# Antibody Fv design against GpW

The target is the bacterial protein GpW: MTETLLELETRLVQAKEARHRLLTGTQEVTVSLHGYGSTTYTAANVDGLEKYIHELKTEIAKRTGTARRGIIRTSF

The starting Fv, numbered sequentially along its heavy (H:) and light (L:) chains, is: VH: QVQLVQSGAEVKKPGASVKVSCKASGYIFTIYFINWVRQATGQGLEWMGGMLPDAGIVGYAQKFQGRVTMTTNTAISTAYMELSSLRSEDTAVYYCVRMNLLPLSRGPDSYLDPWGQGTLVTVSS VL: QSVLTQPPSASGTPGQRVTISCSGSSSNIGRYDVSWYQQLPGTAPKLLIYSKNKRASGVPDRFSGSKSGTSASLAIGGLQSEDEADYYCAAPDISTNARYVFGGGTRLTVL

Predicted complex (target, then binder):
Amino acid sequence: MTETLLELETRLVQAKEARHRLLTGTQEVTVSLHGYGSTTYTAANVDGLEKYIHELKTEIAKRTGTARRGIIRTSF
Amino acid sequence: QVQLVQSGAEVKKPGASVKVSCKASGYIFTIYFINWVRQATGQGLEWMGGMLPDAGIVGYAQKFQGRVTMTTNTAISTAYMELSSLRSEDTAVYYCVRMNLLPLSRGPDSYLDPWGQGTLVTVSS
Amino acid sequence: QSVLTQPPSASGTPGQRVTISCSGSSSNIGRYDVSWYQQLPGTAPKLLIYSKNKRASGVPDRFSGSKSGTSASLAIGGLQSEDEADYYCAAPDISTNARYVFGGGTRLTVL
Repeated sequence: MTETLLELETRLVQAKEARHRLLTGTQEVTVSLHGYGSTTYTAANVDGLEKYIHELKTEIAKRTGTARRGIIRTSF
Repeated sequence: QVQLVQSGAEVKKPGASVKVSCKASGYIFTIYFINWVRQATGQGLEWMGGMLPDAGIVGYAQKFQGRVTMTTNTAISTAYMELSSLRSEDTAVYYCVRMNLLPLSRGPDSYLDPWGQGTLVTVSS
Repeated sequence: QSVLTQPPSASGTPGQRVTISCSGSSSNIGRYDVSWYQQLPGTAPKLLIYSKNKRASGVPDRFSGSKSGTSASLAIGGLQSEDEADYYCAAPDISTNARYVFGGGTRLTVL
């Protein structure tokens, strides 16, 4: 609750980078999670990282008043 | 080599719209915010907004709210800024720039690098 | 009127040390670190300093930055003719959802 928007955005970028590394062959990545300490992810528990990314996006949308779908499309 | 390459100069009439493109290369497009900054002739830099590709996260400066739309096409690593209802005071060079967010271990921190080469938009009758 | 206040101009002779100030508030420089950008005539801005005092890659060590309270400073030692440019400070601003605010720019002339 006390994290600023910049802190939340930073965590989101770090989590997305960690997900990218796992999806492209890195065996494990360690991510600092606000309120959860540090967590090491592998392919076996990557669903936890996906959930965290979703939670971050949701909180950012609440803070910016953009809690709509948040879908940005360039083509269909 | 990390690069942002923008579309060419535009000349528009008042009331029209312009869409500037910014093609990124040399880095993972979807894990960095892209910002748009403009500079009128002889004036300073003005932040317009920024977005995180493929994430539904976008923020606009209040001054441009309602007139600006920032989008991406991640398949071609390209960001777009569209400004509508153009006025003569919108004549400026428009830059895209990558925002770098540093790890929180030293507190929140960011900087802007690299910058695109700029796109001159001239609004005149 | 820019949110961060810089002197509109500065000057020096080759070899001198010049400083450029940047004055902000508790919502920006007082909370976040500053970055500095050099803009040569007719070109895009280029990152010089980030995290208040760290030089970007390829930036000579005669460029340095500092921050105190709600103010920041860019120092250029051993001034050279190629340093003639516009210099901008920037920082995130919490009052605007952590978006960037810029100084008005300082035009440095090398005499």

All structures and binding changes here come from computational prediction rather than laboratory measurement.

## Trial 1: H:A55E + H:L101F

With H:A55E + H:L101F, the Fv is predicted to bind better than the starting design. In CDR-H2, H:Ala55 only grazes the target's Lys16 and Lys57 (target residues carry no prefix), whereas H:Glu55 forms salt bridges with both. In CDR-H3, H:Phe101 keeps the leucine's packing against Glu9, Thr10 and Val13 and also reaches Leu6. Either charge pairing or wider packing could explain the gain. This variant becomes the template, the best design so far and the basis for further mutations.

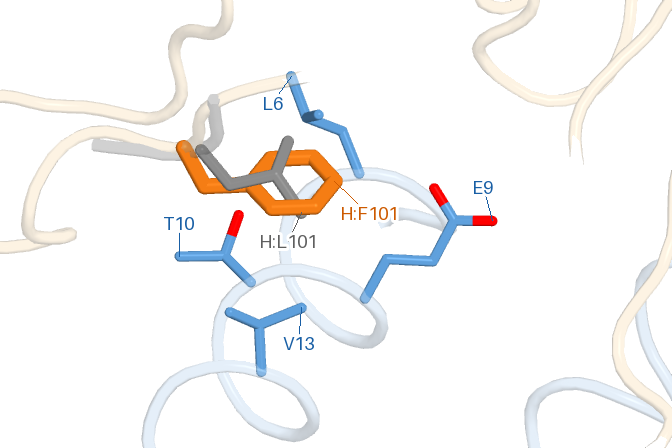
H:L101F beside Leu6, Glu9, Thr10 and Val13, with the old side chain gray, the new one orange and target residues blue. Throughout, dashed lines are the polar contacts of just the one model drawn; the description keeps to bonds found in a majority of the models.

## Trial 2: H:P108A + L:R31G + L:N97K

Predicted binding is weaker after H:P108A + L:R31G + L:N97K. H:Pro108 rests against Leu6 and Glu7, while the alanine meets Leu6 and Thr10. The light-chain mutations remove faint contacts with Thr4 and Arg63. The pose shifts and H:Leu104 loses its packing on Glu7, Thr10 and Arg11, so the rigid proline may help hold CDR-H3 in place. The template stays.

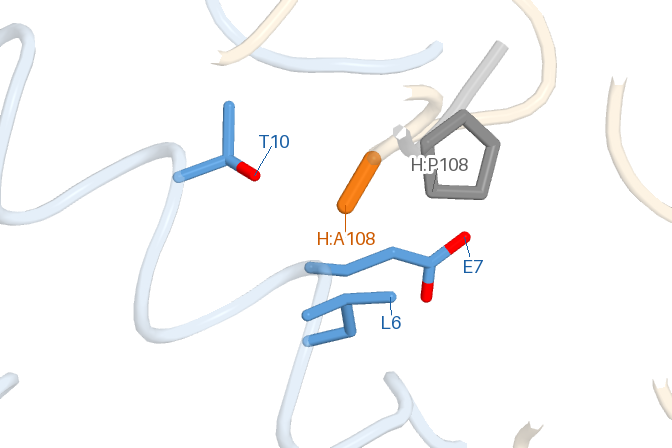
H:P108A with target Leu6, Glu7 and Thr10.

## Trial 3: H:I28T + H:I57F

H:I28T + H:I57F is expected to reduce affinity. The smaller H:Thr28 in CDR-H1 retains little of the isoleucine's contact with His20. H:Phe57 adds Leu12, Ala61 and Arg68 to the existing packing on Lys57 and Ile60, but nearby H:Glu55 stops packing against Lys16. The ring may gain its contacts at a neighbor's expense. Neither mutation is kept.

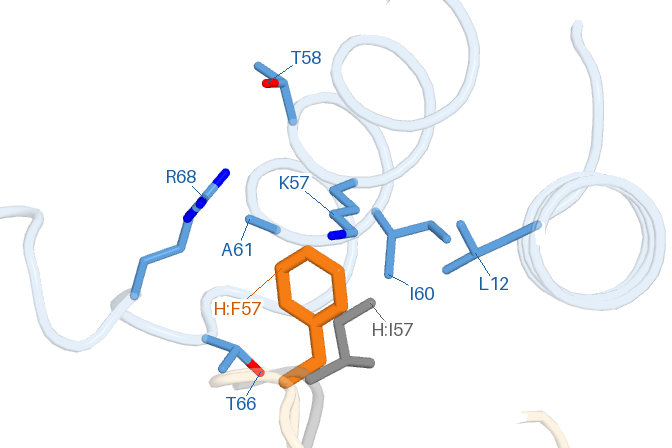
H:I57F among target Leu12, Lys57, Thr58, Ile60, Ala61, Thr66 and Arg68.

## Trial 4: H:P53R + H:S110K + L:P92I

The variant H:P53R + H:S110K + L:P92I is predicted to bind far worse. In the template, H:Pro53 brushes Lys16, H:Ser110 brushes Leu6, and L:Pro92 packs against Leu6. The variant cannot be placed reliably on the target, so its contacts are unknown. Losing two prolines could reshape the loops, and an arginine near Lys16 could be repelled. All three are discarded.

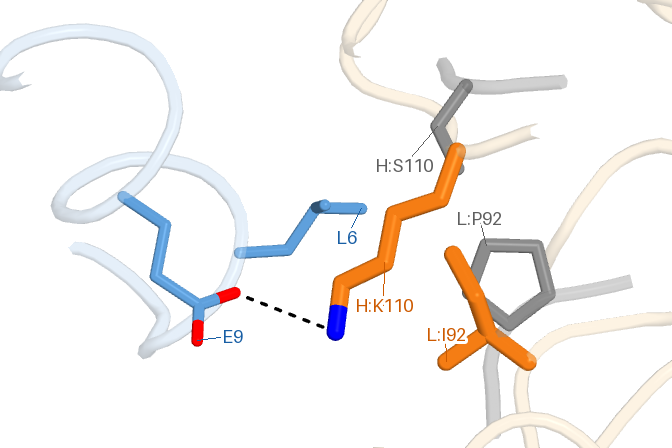
H:S110K and L:P92I near target Leu6 and Glu9.

## Trial 5: L:A98Y + L:R99M

L:A98Y + L:R99M gives weaker predicted binding. Both sit in CDR-L3, where L:Ala98 has no consistent target contact and L:Arg99 lies loosely against Leu5, Glu9 and Thr64. Methionine removes a positive charge near Glu9 and tyrosine adds bulk, but the binding mode is too uncertain to show which matters. The template is unchanged.

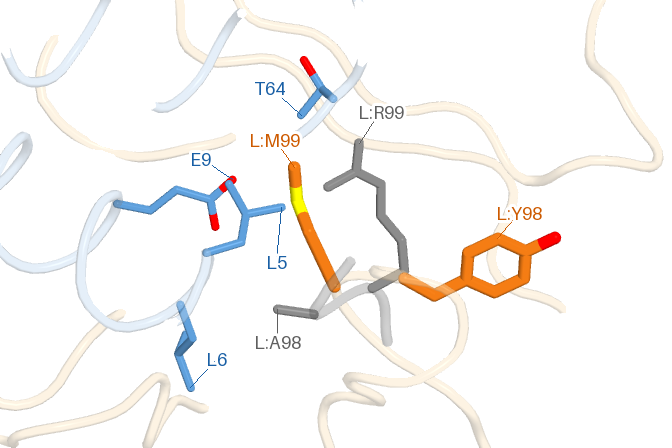
L:R99M and L:A98Y, overlaid on the template's pose, with target Leu5, Leu6, Glu9 and Thr64.

## Trial 6: H:F33H + H:L104Q + L:A98Y

H:F33H + H:L104Q + L:A98Y is expected to reduce affinity sharply. In the template, H:Phe33 covers Glu9 and Val13, and H:Leu104 lies along Glu7, Thr10 and Arg11. More polar replacements probably suit this helical surface less well, although no dependable pose emerges to confirm it. L:A98Y, shared with trial 5, could also contribute. None is carried forward.

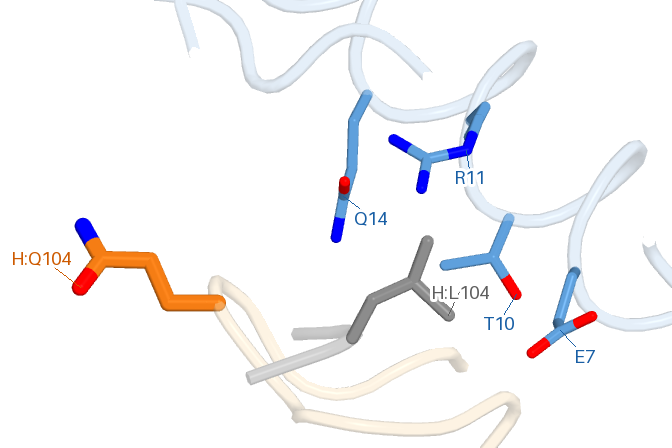
H:L104Q, overlaid on the template's pose, with target Glu7, Thr10, Arg11 and Gln14.

## Trial 7: H:I57V + L:Y100A

With H:I57V + L:Y100A, predicted binding is much stronger. H:Ile57 packs against Lys57 and Ile60, while the shorter valine only skims these and Leu12. L:100 has no lasting target contact as either tyrosine or alanine. The H:Pro53 backbone gains a hydrogen bond to Lys16. Less bulk may let the loops settle, but the contacts do not fully explain so large a gain. Both mutations enter the template.

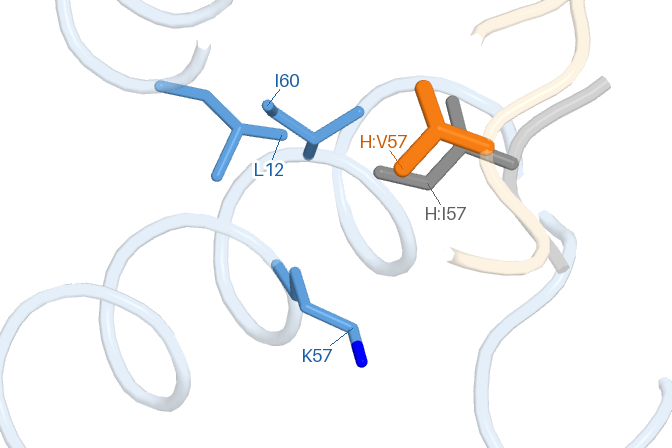
H:I57V with target Leu12, Lys57 and Ile60.

## Trial 8: H:F101L + L:N97G

H:F101L + L:N97G leaves predicted affinity about the same. The restored leucine covers Leu6, Thr10 and Val13 as phenylalanine does, and also meets Glu9. L:Gly97 gives up most of the asparagine's contact with Leu5, while H:Glu55 gains a backbone hydrogen bond to Lys57. H:101 appears to accept either large hydrophobic side chain. The template keeps H:Phe101 and L:Asn97.

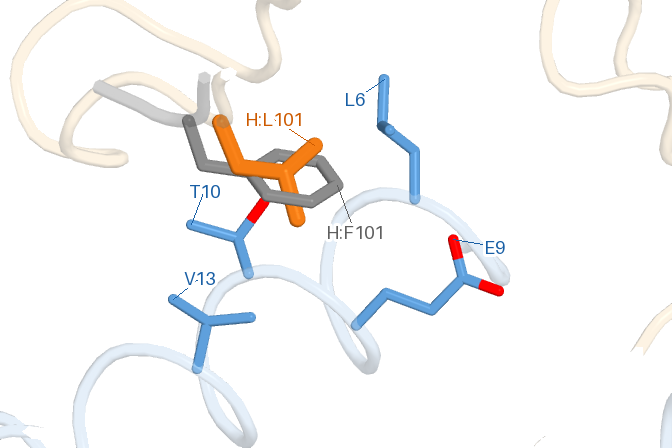
H:F101L with target Leu6, Glu9, Thr10 and Val13.

## Trial 9: H:I31K + H:V57L

The Fv carrying H:I31K + H:V57L is predicted to bind much worse. H:Ile31 packs against Lys16 and Glu17, but lysine only brushes Val13, Glu17 and His20, perhaps repelled by Lys16. H:Leu57 packs on Ile60. The pose shifts, removing the backbone hydrogen bonds from H:Thr30 and H:Pro53 to Lys16 and the packing of H:Leu52 on Leu12. New salt bridges, H:Asp54 to Lys16 and L:Arg31 to Glu7, apparently do not compensate. The pair is dropped.

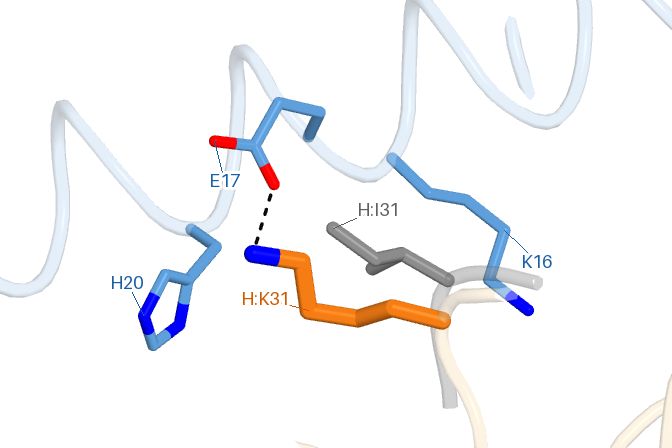
H:I31K with target Lys16, Glu17 and His20.

## Trial 10: H:F33D + H:F101S

Predicted affinity falls steeply with H:F33D + H:F101S. Both phenylalanines normally cover Val13. H:Asp33 instead puts a negative charge beside Glu9, and H:Ser101 trades packing on Leu6, Thr10 and Val13 for contact and a hydrogen bond with Gln14. The Fv adopts a different pose, plausibly through both repulsion and lost hydrophobic cover. The template retains both rings.

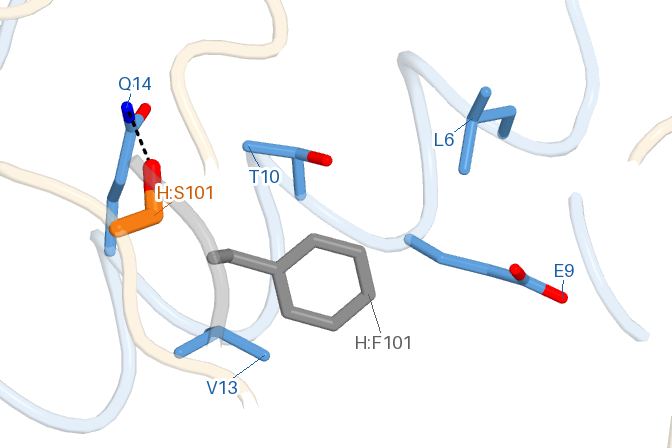
H:F101S with target Leu6, Glu9, Thr10, Val13 and Gln14.

## Trial 11: H:F33Q + H:D54P

H:F33Q + H:D54P makes predicted binding far weaker. H:Gln33 hydrogen-bonds to Glu9 but lacks the ring's packing on Glu9 and Val13. H:Pro54, like the aspartate, only grazes Lys16. As the pose shifts, H:Tyr32 picks up Val13 and Glu17, but H:Leu52 leaves Leu12 and Val13, and H:Glu55 stops packing on Lys16. A hydrogen bond seems a poor substitute for the ring, though proline may also distort CDR-H2. Neither mutation is retained.

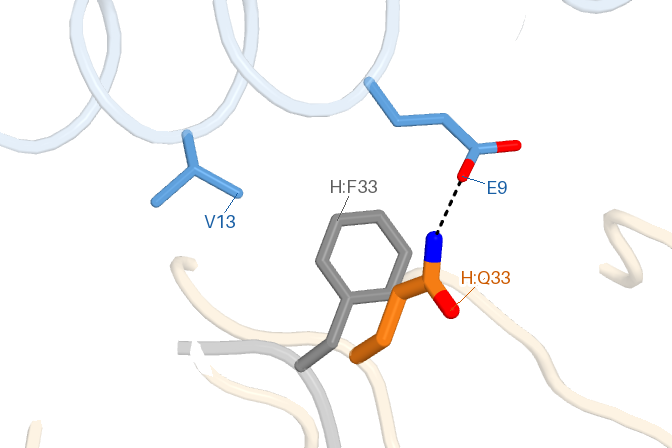
H:F33Q with target Glu9 and Val13.

## Trial 12: H:I28T + H:L52Q + H:E55I

H:I28T + H:L52Q + H:E55I is expected to enhance affinity. H:Ile55 exchanges the glutamate's salt bridges with Lys16, Arg19 and Lys57 for packing on Lys57, Ile60 and Ala61, a largely nonpolar patch that should suit it. H:Gln52 keeps the leucine's packing on Leu12 but not on Val13 or Lys16, and H:Thr28 only skims His20.

The pose shifts: H:Pro53 loses its backbone bond to Lys16, H:Ile31 takes up His20, and H:Tyr32 packs on Val13 and hydrogen-bonds to Glu17. All three mutations join the template, their separate effects unresolved.

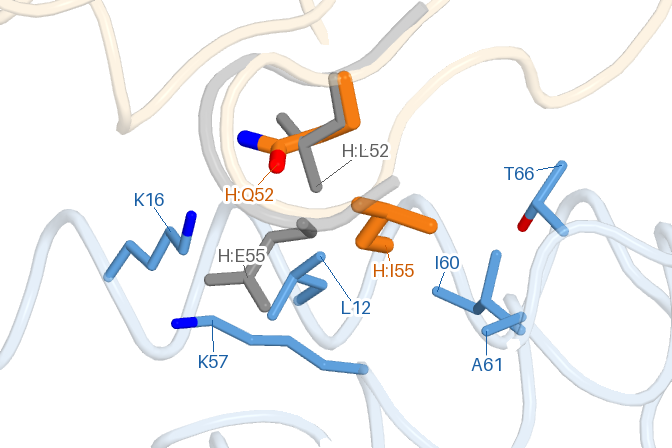
H:E55I and H:L52Q, with the old binder overlaid on the new pose, near target Leu12, Lys16, Lys57, Ile60, Ala61 and Thr66.

## Trial 13: H:I55D + H:F101T

After H:I55D + H:F101T, the Fv is predicted to bind far worse. H:Asp55 loses Ile60 and Ala61 and scarcely reaches Lys57. H:Thr101 keeps Thr10 and Val13 but loses Leu6, Glu9 and a backbone hydrogen bond to Gln14. The pose shifts, and backbone bonds gained elsewhere do not appear to replace the hydrophobic packing. The template stands.

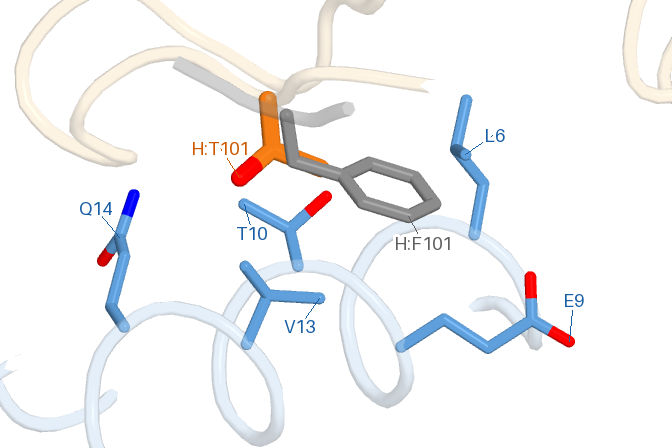
H:F101T with target Leu6, Glu9, Thr10, Val13 and Gln14.

## Trial 14: H:V57Y + H:P103N + H:L104N

A large loss of predicted affinity follows H:V57Y + H:P103N + H:L104N. Where valine brushes Thr64 and Thr66, H:Tyr57 packs on Thr64 and hydrogen-bonds to Glu9, but H:Gln52, H:Asp54 and H:Ile55 each lose packing. H:Asn103 loosens the proline's hold on Gln14, and H:Asn104 no longer engages Glu7, Thr10 or Arg11. Crowding in CDR-H2 and lost packing in CDR-H3 may both contribute. The mutations are set aside.

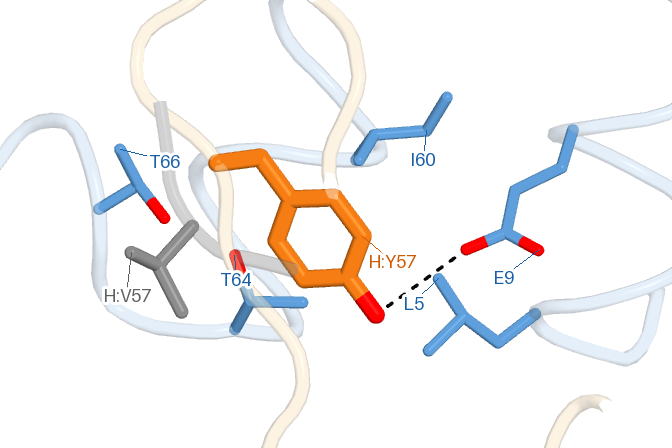
H:V57Y with target Leu5, Glu9, Ile60, Thr64 and Thr66.

## Trial 15: H:D54S + L:Y32S

H:D54S + L:Y32S is expected to reduce affinity greatly. In the template, H:Asp54 forms salt bridges with Lys16 and Lys57, and L:Tyr32 in CDR-L1 packs against Leu6. Serine offers neither the charge nor the ring, a likely cause, although the variant's pose is too uncertain to inspect. Both original residues remain.

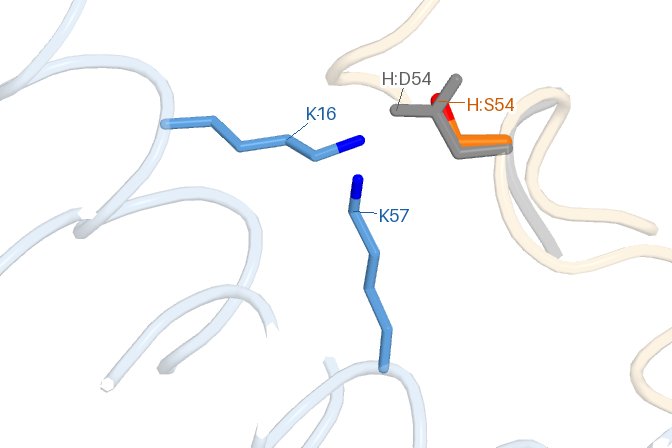
H:D54S, overlaid on the template's pose, with target Lys16 and Lys57.

## Trial 16: H:V58R + L:Y32W

With H:V58R + L:Y32W, predicted binding is much weaker. H:Val58 lightly touches Leu5, Glu9, Ile60 and Thr64, whereas arginine forms a salt bridge with Glu9. L:Trp32 packs on Leu6 as tyrosine does. The pose shifts, and despite new hydrogen bonds to His20 and Gln14, CDR-H2 loses packing on Leu12, Lys57 and Ile60. The larger side chains may displace that loop. The template is kept.

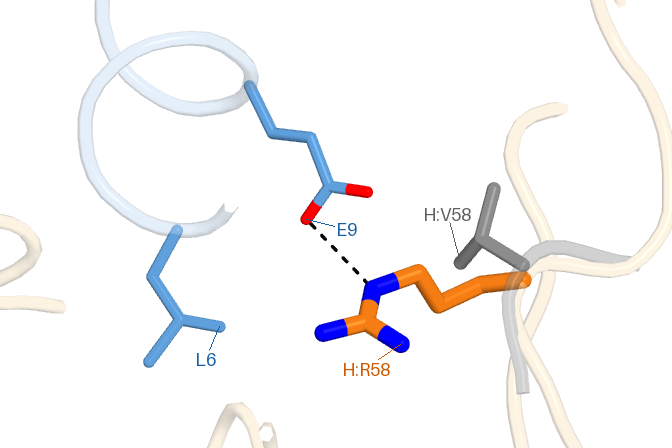
H:V58R, with the old binder overlaid on the new pose, near target Leu6 and Glu9.

## Final design

The best design comes from trial 12 and is predicted to bind far better than the start, with a confidently modelled interface. It carries H:I28T + H:L52Q + H:A55I + H:I57V + H:L101F + L:Y100A.

Its sequence is: VH: QVQLVQSGAEVKKPGASVKVSCKASGYTFTIYFINWVRQATGQGLEWMGGMQPDIGVVGYAQKFQGRVTMTTNTAISTAYMELSSLRSEDTAVYYCVRMNFLPLSRGPDSYLDPWGQGTLVTVSS VL: QSVLTQPPSASGTPGQRVTISCSGSSSNIGRYDVSWYQQLPGTAPKLLIYSKNKRASGVPDRFSGSKSGTSASLAIGGLQSEDEADYYCAAPDISTNARAVFGGGTRLTVL

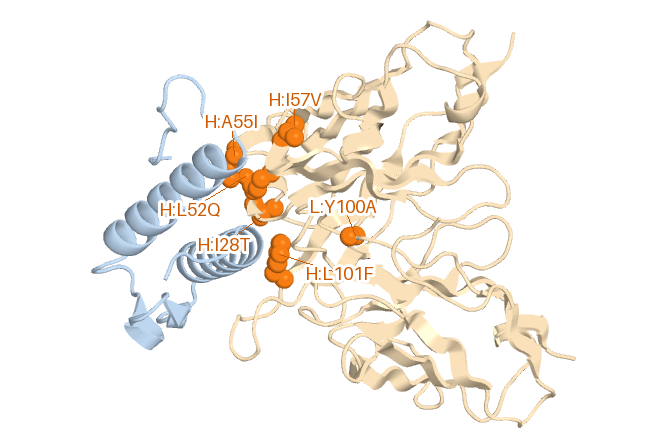
The final complex, with GpW pale blue, the Fv pale orange and side chains that differ from the start as orange spheres.

## What GpW wants from a binder

The predictions favor hydrophobic cover along the helix from Leu6 to Val13: phenylalanine at H:33, phenylalanine or leucine at H:101, and leucine at H:104. H:Pro103 adds packing on Gln14, while H:Pro108, L:Tyr32 and L:Pro92 gather around Leu6. Farther along, H:Ile31 covers Lys16 and His20, and H:Tyr32 meets Val13 and Glu17.

In CDR-H2, the favored arrangement is isoleucine at H:55 against Ile60 and Ala61, with a small valine at H:57. Charges are paired at H:Asp54, with Lys16 and Lys57, and at L:Arg99, with Glu9.

The predictions disfavor polar replacements at H:33, H:101 and H:104, like charges beside Glu9 or Lys16, and added bulk at H:57 or H:58. New salt bridges or hydrogen bonds seldom make up for lost packing. Because every trial combines mutations, these preferences are inferred from patterns rather than established for single residues.